# Nanobody design against a Rhizobiaceae Lrp/AsnC regulator

The target is an Lrp/AsnC family transcriptional regulator from Rhizobiaceae, possibly a single domain of it.

Target sequence: MICVFVQLQCRPGTAYDVADRLYEREICSELYSTSGEFDLMAKIYMPEGTDVGHFINNKVLDIDGIVRSLTTMTFKAF

Starting nanobody, numbered sequentially like the target: QVQLQESGGGLVQSGGSLRLSCAASRNLSNMVKMGWYRQAPGNQRELVASIEQSGSVTYVDSVKGRFTISRDIAENTVYLQMNSLNPEDTAVYYCKGLFADGSLILPYWGKGTQVTVSS

Co-folded model of the target and the binder:
Amino acid sequence: MICVFVQLQCRPGTAYDVADRLYEREICSELYSTSGEFDLMAKIYMPEGTDVGHFINNKVLDIDGIVRSLTTMTFKAF
Amino acid sequence: QVQLQESGGGLVQSGGSLRLSCAASRNLSNMVKMGWYRQAPGNQRELVASIEQSGSVTYVDSVKGRFTISRDIAENTVYLQMNSLNPEDTAVYYCKGLFADGSLILPYWGKGTQVTVSS
């Protein structure tokens, strides 16, 4: 499994609708409300060999309410 | 962890009314959003109505004007008043909640309550 973190900036008033959609799609293992430039942080697992960019674009970014995102890739745990 | 318990389902004649209740095991002050979903046999579960912490409500078009979602913070309970029921409303109705545990947003589902509308 690969693990990525996706930070999401949402239009005002939409963050919880976006959170609800993310859980309905069963793609995030953890979801956090955050402050600053971004409103949500999602921890997402996907199979080895997955095209991360296509996965995020197809499973996350088409949710209504998302203004922009930042994906952080992870490496082997220390 | 939050437990959600639905009640108020049953058999009703077309044109009738039912009120569903969803009692939460935790204070609704940690509730971010709660809603009612329904699933008819052979269909996918669909949103019916939702209410946010602010009190803002949303309805699917097919129930607008007939169903009303509300909450009683003192009773830790969310309600769905269903009026002018028709056989197409027959389904298992589920309560769903998003609750905050610190910064973590967590989803919870109830077990469901059957609503059957006879012609």

Every structure and outcome here is a computed prediction, with nothing measured at the bench.

## Round 1

P107A, in the binder's CDR3, ranks worse than the starting design. Alanine frees a backbone that proline restrains, but neither sequence settles into a reliable pose, so contacts cannot explain the difference. The starting design remains the parent, the best so far and the base for the next swap.

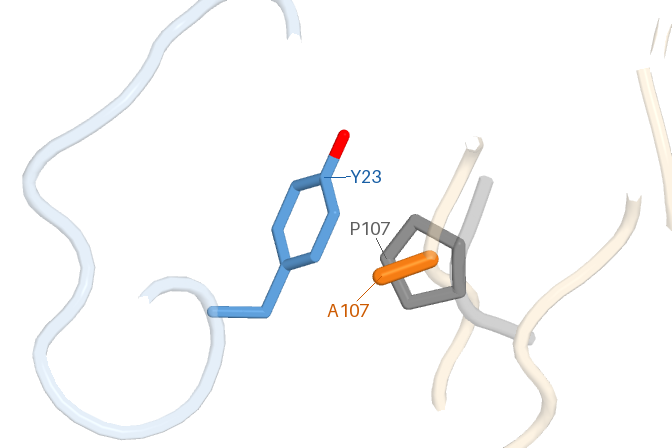
P107A near target Y23, with the old side chain gray, the new one orange and target residues blue. Only one of the repeated predictions is pictured each time, with dashes for its possible hydrogen bonds; the text follows the consensus of the predictions, so the two can differ.

## Round 2

With V32A and K33L in CDR1 and L104R in CDR3, the modelled interface improves. A defined pose appears where the parent had none. Binder A32 rests against target Y16, and L33 lies along the target helix at Y16, D17 and D20. Binder R104 hydrogen-bonds to the backbone of target S29 and packs against E30 and Y32.

Nonpolar side chains plausibly suit the Y16 ring, and arginine the acidic surroundings of E30, though no swap can be credited alone. All three carry forward.

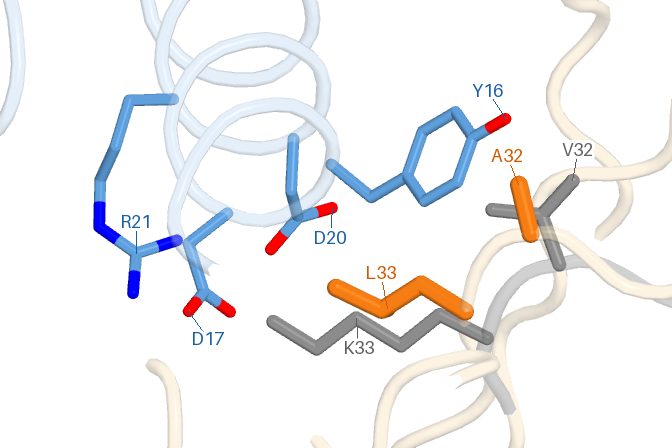
K33L and V32A beside target Y16, D17, D20 and R21.

## Round 3

A32M, K96G and I105W together rank worse, and no dependable pose remains. In the parent's CDR3, K96 forms salt bridges with target D20 and E24. Binder I105 nestles among target Y16, L31, Y32 and S33, while its backbone hydrogen-bonds to Y23 and the L31 backbone. Glycine gives up the charge pairing, and tryptophan and methionine may crowd the area around target Y16. The parent stands.

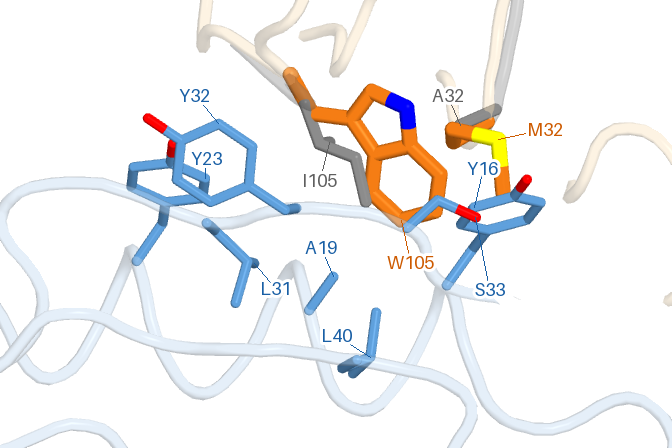
I105W and A32M, overlaid on the parent's pose, with target Y16, A19, Y23, L31, Y32, S33 and L40.

## Round 4

Predicted affinity falls sharply with A32S and K96F. The variant cannot be placed with confidence. Serine puts a polar group where alanine met target Y16, and phenylalanine offers no charge to target D20 and E24. Both replacements of K96 so far accompany a lost pose, suggesting that its charge matters, though position 32 also changes each time. Neither swap is kept.

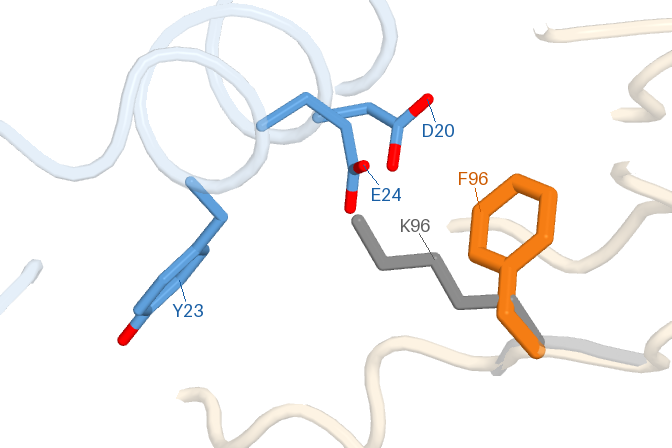
K96F, superimposed on the parent's pose, with target D20, Y23 and E24.

## Round 5

The combination A32V, R104I and I105V ranks far worse. Again the pose becomes uncertain. Isoleucine at binder 104 has no side-chain donor for the target S29 backbone and no charge to complement E30. Valine is bulkier than alanine beside target Y16, yet shorter than isoleucine against the L31–S33 strand. Any of these could contribute, and the parent is retained.

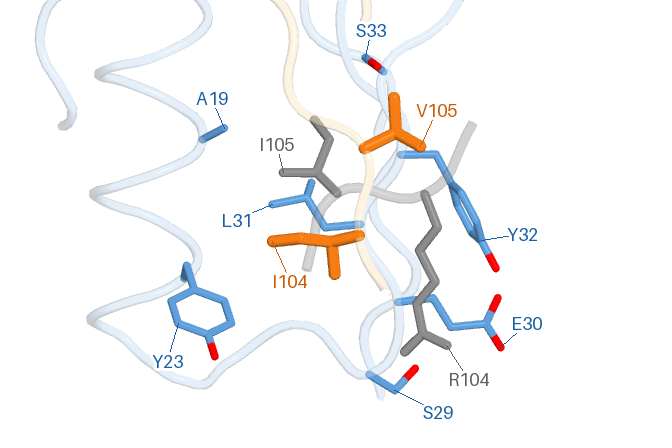
I105V and R104I with target A19, Y23, S29, E30, L31, Y32 and S33.

## Round 6

S103D alone is expected to hurt badly. Binder S103, in CDR3, shares a backbone-to-backbone hydrogen bond with target S33, whereas the variant has no settled pose. Aspartate could in principle make the same bond, so the likelier problem is its negative charge approaching an already acidic face. Serine stays.

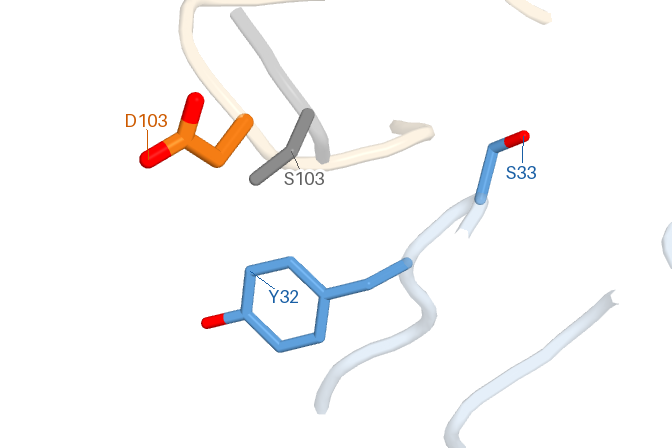
S103D next to target Y32 and S33.

## Round 7

The modelled interface deteriorates with L33F and S103A. Binder F33 still touches target Y16 and D20 but loses leucine's contact with D17, while A103 preserves the backbone bond to target S33. A flat ring may fit the helix less well than leucine does, although removing the serine hydroxyl could also cost something. The parent is unchanged.

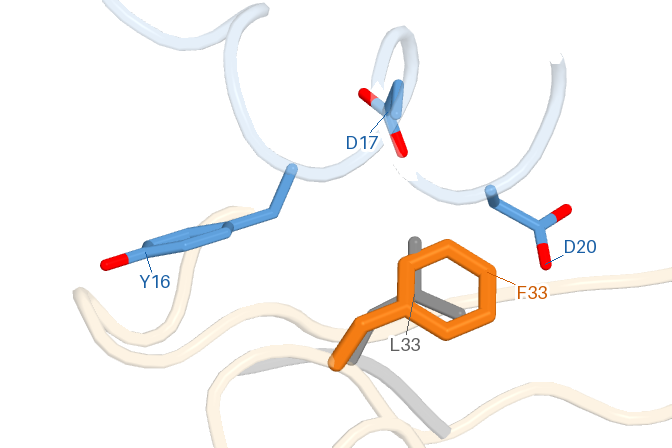
L33F against target Y16, D17 and D20.

## Round 8

L33Y, R104H and P107D rank worse as a set. The nanobody docks differently. Binder 33 leaves the target's Y16 helix for N57, and binder 104 trades target S29, E30 and Y32 for L70 and T72. Where P107 lay against target Y23, D107 meets L61, R68 and S69, hydrogen-bonding to the last. These new contacts apparently do not make up for those abandoned, and the swaps are dropped.

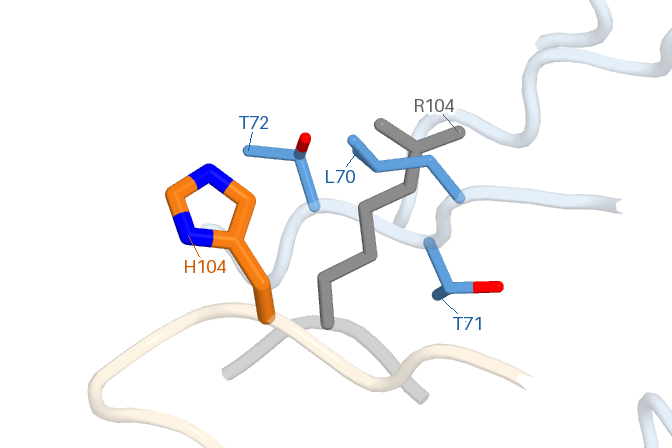
R104H, with the parent laid onto the variant's pose, near target L70, T71 and T72.

## Round 9

E52Q, in CDR2, raises predicted affinity. Binder E52 sat close to target D17, placing two negative charges together. Glutamine is about the same size but neutral, and its amide hydrogen-bonds to both D17 and the backbone of target G13. Binder Q53 and I105 lose their packing on target Y16, but exchanging repulsion for hydrogen bonds seems to outweigh that. This variant becomes the parent.

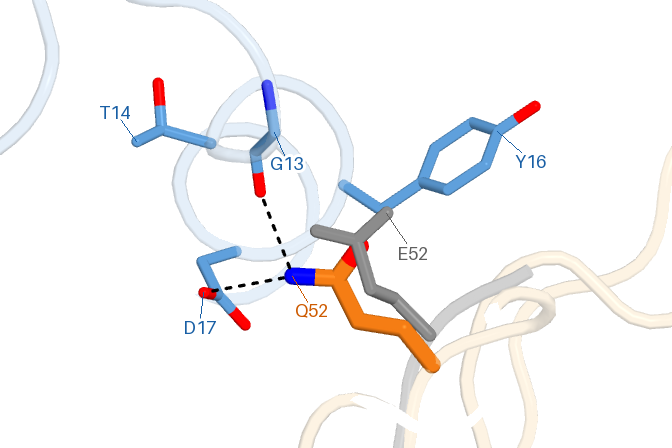
E52Q with target G13, T14, Y16 and D17.

## Round 10

I105A ranks far below the new parent. Isoleucine packed against target L31 and S33, with backbone hydrogen bonds to Y23 and L31, and with alanine the pose is no longer trustworthy. Since only the side chain is shortened, its nonpolar bulk probably holds this stretch of CDR3 where those bonds can form. I105 is kept.

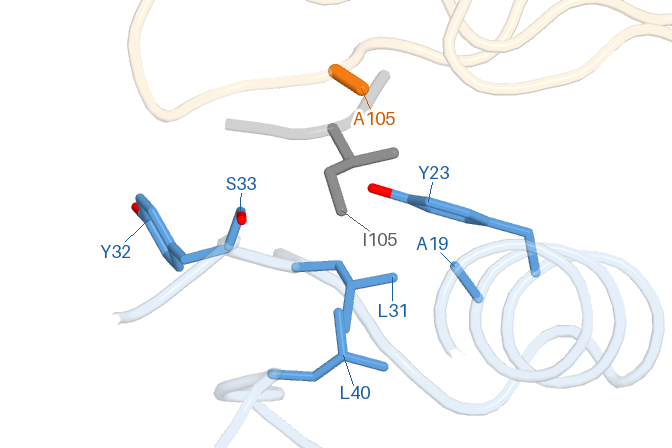
I105A, placed on the parent's pose, among target A19, Y23, L31, Y32, S33 and L40.

## Round 11

S103D, now on the Q52 parent, lowers predicted affinity steeply. This time a pose survives: D103 keeps the backbone bond to target S33 and adds packing against Y32, while binder I105 loses touch with target L31. The carboxylate may be unfavorable here and disturb the neighboring fit. Serine again stays.

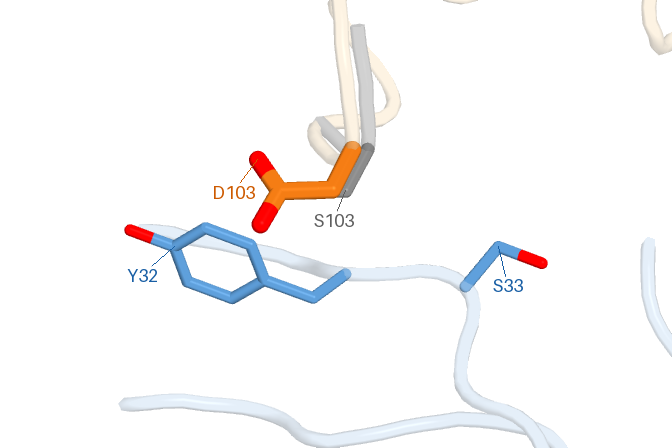
S103D on the Q52 parent, beside target Y32 and S33.

## Round 12

Pairing Q52Y with S103A is expected to hurt considerably. No reliable pose is found. Tyrosine is larger than glutamine and lacks the amide that linked target G13 and D17, which makes it a plausible cause. Alanine at 103 kept its backbone bond in round 7, but that variant also ranked worse, so it may contribute. Both swaps are discarded.

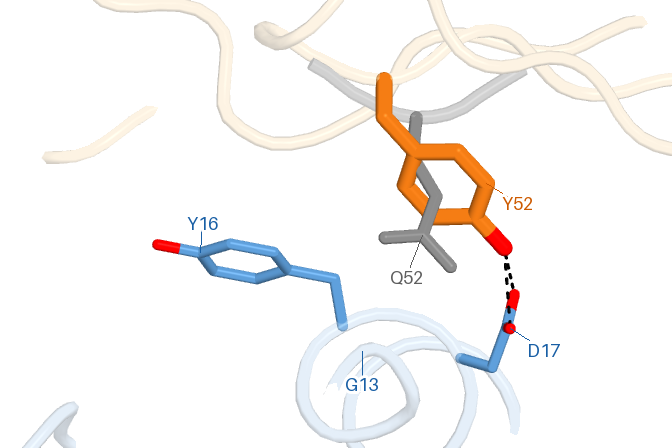
Q52Y near target G13, Y16 and D17.

## Round 13

With T58K in CDR2 and A100L in CDR3, the modelled interface improves greatly. Binder K58 only grazes target D17, as threonine did. L100 brushes target Y16, where alanine had no consistent contact, and binder L98 gains packing against target Y23.

These small changes do not fully explain so large a gain. Lysine may complement the acidic surface from a distance, and leucine may help settle CDR3, but their effects cannot be separated. Both enter the parent.

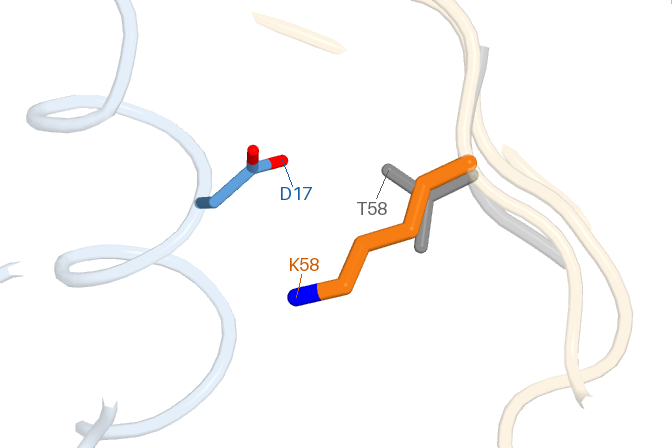
T58K near target D17.

## Round 14

P107G ranks far worse. The pose shifts: proline's packing against target Y23 gives way to hydrogen bonds between the glycine backbone and target S69, and binder I105 loses its bond to Y23. Proline likely supplies both a nonpolar surface for the tyrosine and stiffness for the loop, neither of which glycine offers. P107 remains.

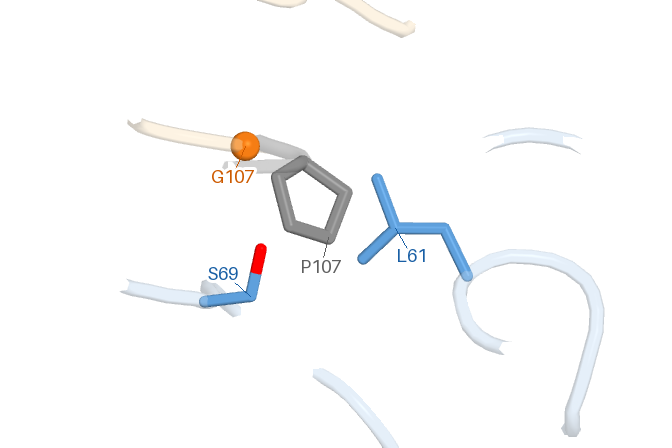
P107G, with the parent overlaid on the variant's pose, beside target L61 and S69.

## Round 15

L100E and I105V bring a large drop in predicted affinity. Binder E100 packs against target Y16 and hydrogen-bonds to it, a closer engagement than leucine's. V105 retains its backbone bonds and its packing on target L31 and S33, but misses Y16 and Y32, which I105 reaches in this parent. Binder R104 also loses its bond to target S29. Thinner packing, added negative charge or both may outweigh the new hydrogen bond. The parent holds.

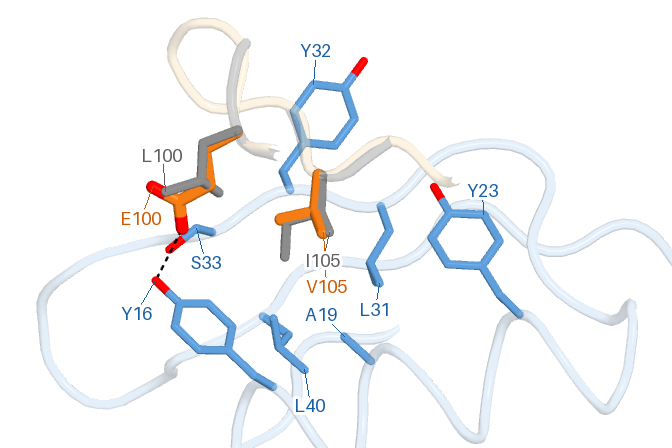
I105V and L100E with target Y16, A19, Y23, L31, Y32, S33 and L40.

## Round 16

After L106G, in CDR3, the modelled interface deteriorates severely. The pose becomes indeterminate, although L106 made only glancing contact with target Y23. That contact hardly explains the loss. Leucine may instead support the loop's shape between binder I105 and P107, which glycine would loosen. The swap is not adopted.

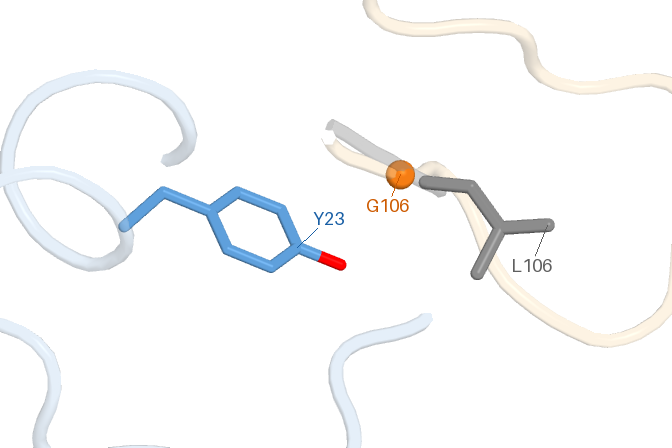
L106G near target Y23.

## Round 17

I105P with P107S ranks far worse. The variant finds no convincing pose. Proline at binder 105 lacks the backbone NH used in strand-like pairing, which could break the link to target L31, while serine at 107 removes the ring that met target Y23. Both positions are sensitive when changed singly, so either could be responsible. The parent continues.

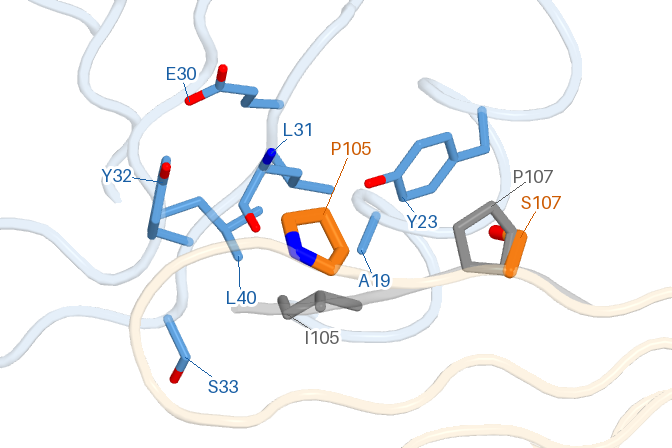
I105P and P107S, set on the parent's pose, with target A19, Y23, E30, L31, Y32, S33 and L40.

## Round 18

S103N leaves predicted affinity essentially level. Asparagine maintains serine's backbone bond with target S33. Because it resembles aspartate in size but is neutral, this result points to charge rather than bulk as the trouble with S103D. With no clear gain, S103 stays.

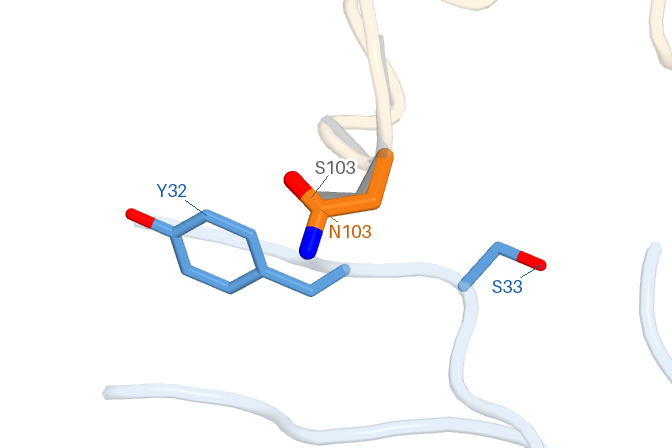
S103N beside target Y32 and S33.

## The final design

The best design is the one from round 13, carrying V32A, K33L, E52Q, T58K, A100L and L104R. It ranks far above the start and has a confidently predicted interface.

Final sequence: QVQLQESGGGLVQSGGSLRLSCAASRNLSNMALMGWYRQAPGNQRELVASIQQSGSVKYVDSVKGRFTISRDIAENTVYLQMNSLNPEDTAVYYCKGLFLDGSRILPYWGKGTQVTVSS

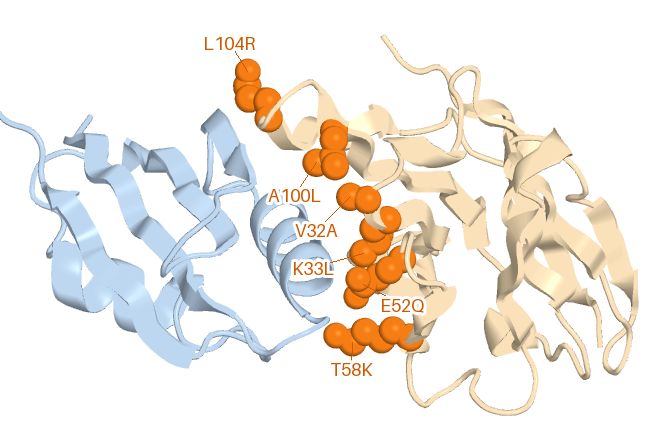
The final complex, with the target pale blue, the binder pale orange and side chains that differ from the start as orange spheres.

## What this target wants

The predictions favor a CDR3 that pairs its backbone with the target strand, binder 103 with S33 and binder 105 with L31. Position 103 accepts neutral serine or asparagine. Position 105 prefers isoleucine, which spans target Y16 and the strand. R104 reaches target S29, E30 and Y32, while L106 and P107 appear to maintain the loop beside target Y23.

Along the target helix, the favored design places small A32 and aliphatic L33 against Y16, and L98 against A19, D20 and Y23. Binder K96 forms a salt bridge with target D20, and framework Y37 hydrogen-bonds to D20 and packs on E24, though Y37 and L98 are never varied. Neutral Q52 links target G13 and D17. K58 and L100 are favored as a pair, despite little direct contact.

The predictions argue against acidic side chains at binder 52 and 103, glycine at 106 or 107, and alanine at 105. On weaker evidence from combined swaps, they also disfavor removing the positive charge at 96 or 104, aromatic rings at 33 or 52, glutamate at 100, and the other replacements tried for A32 and I105.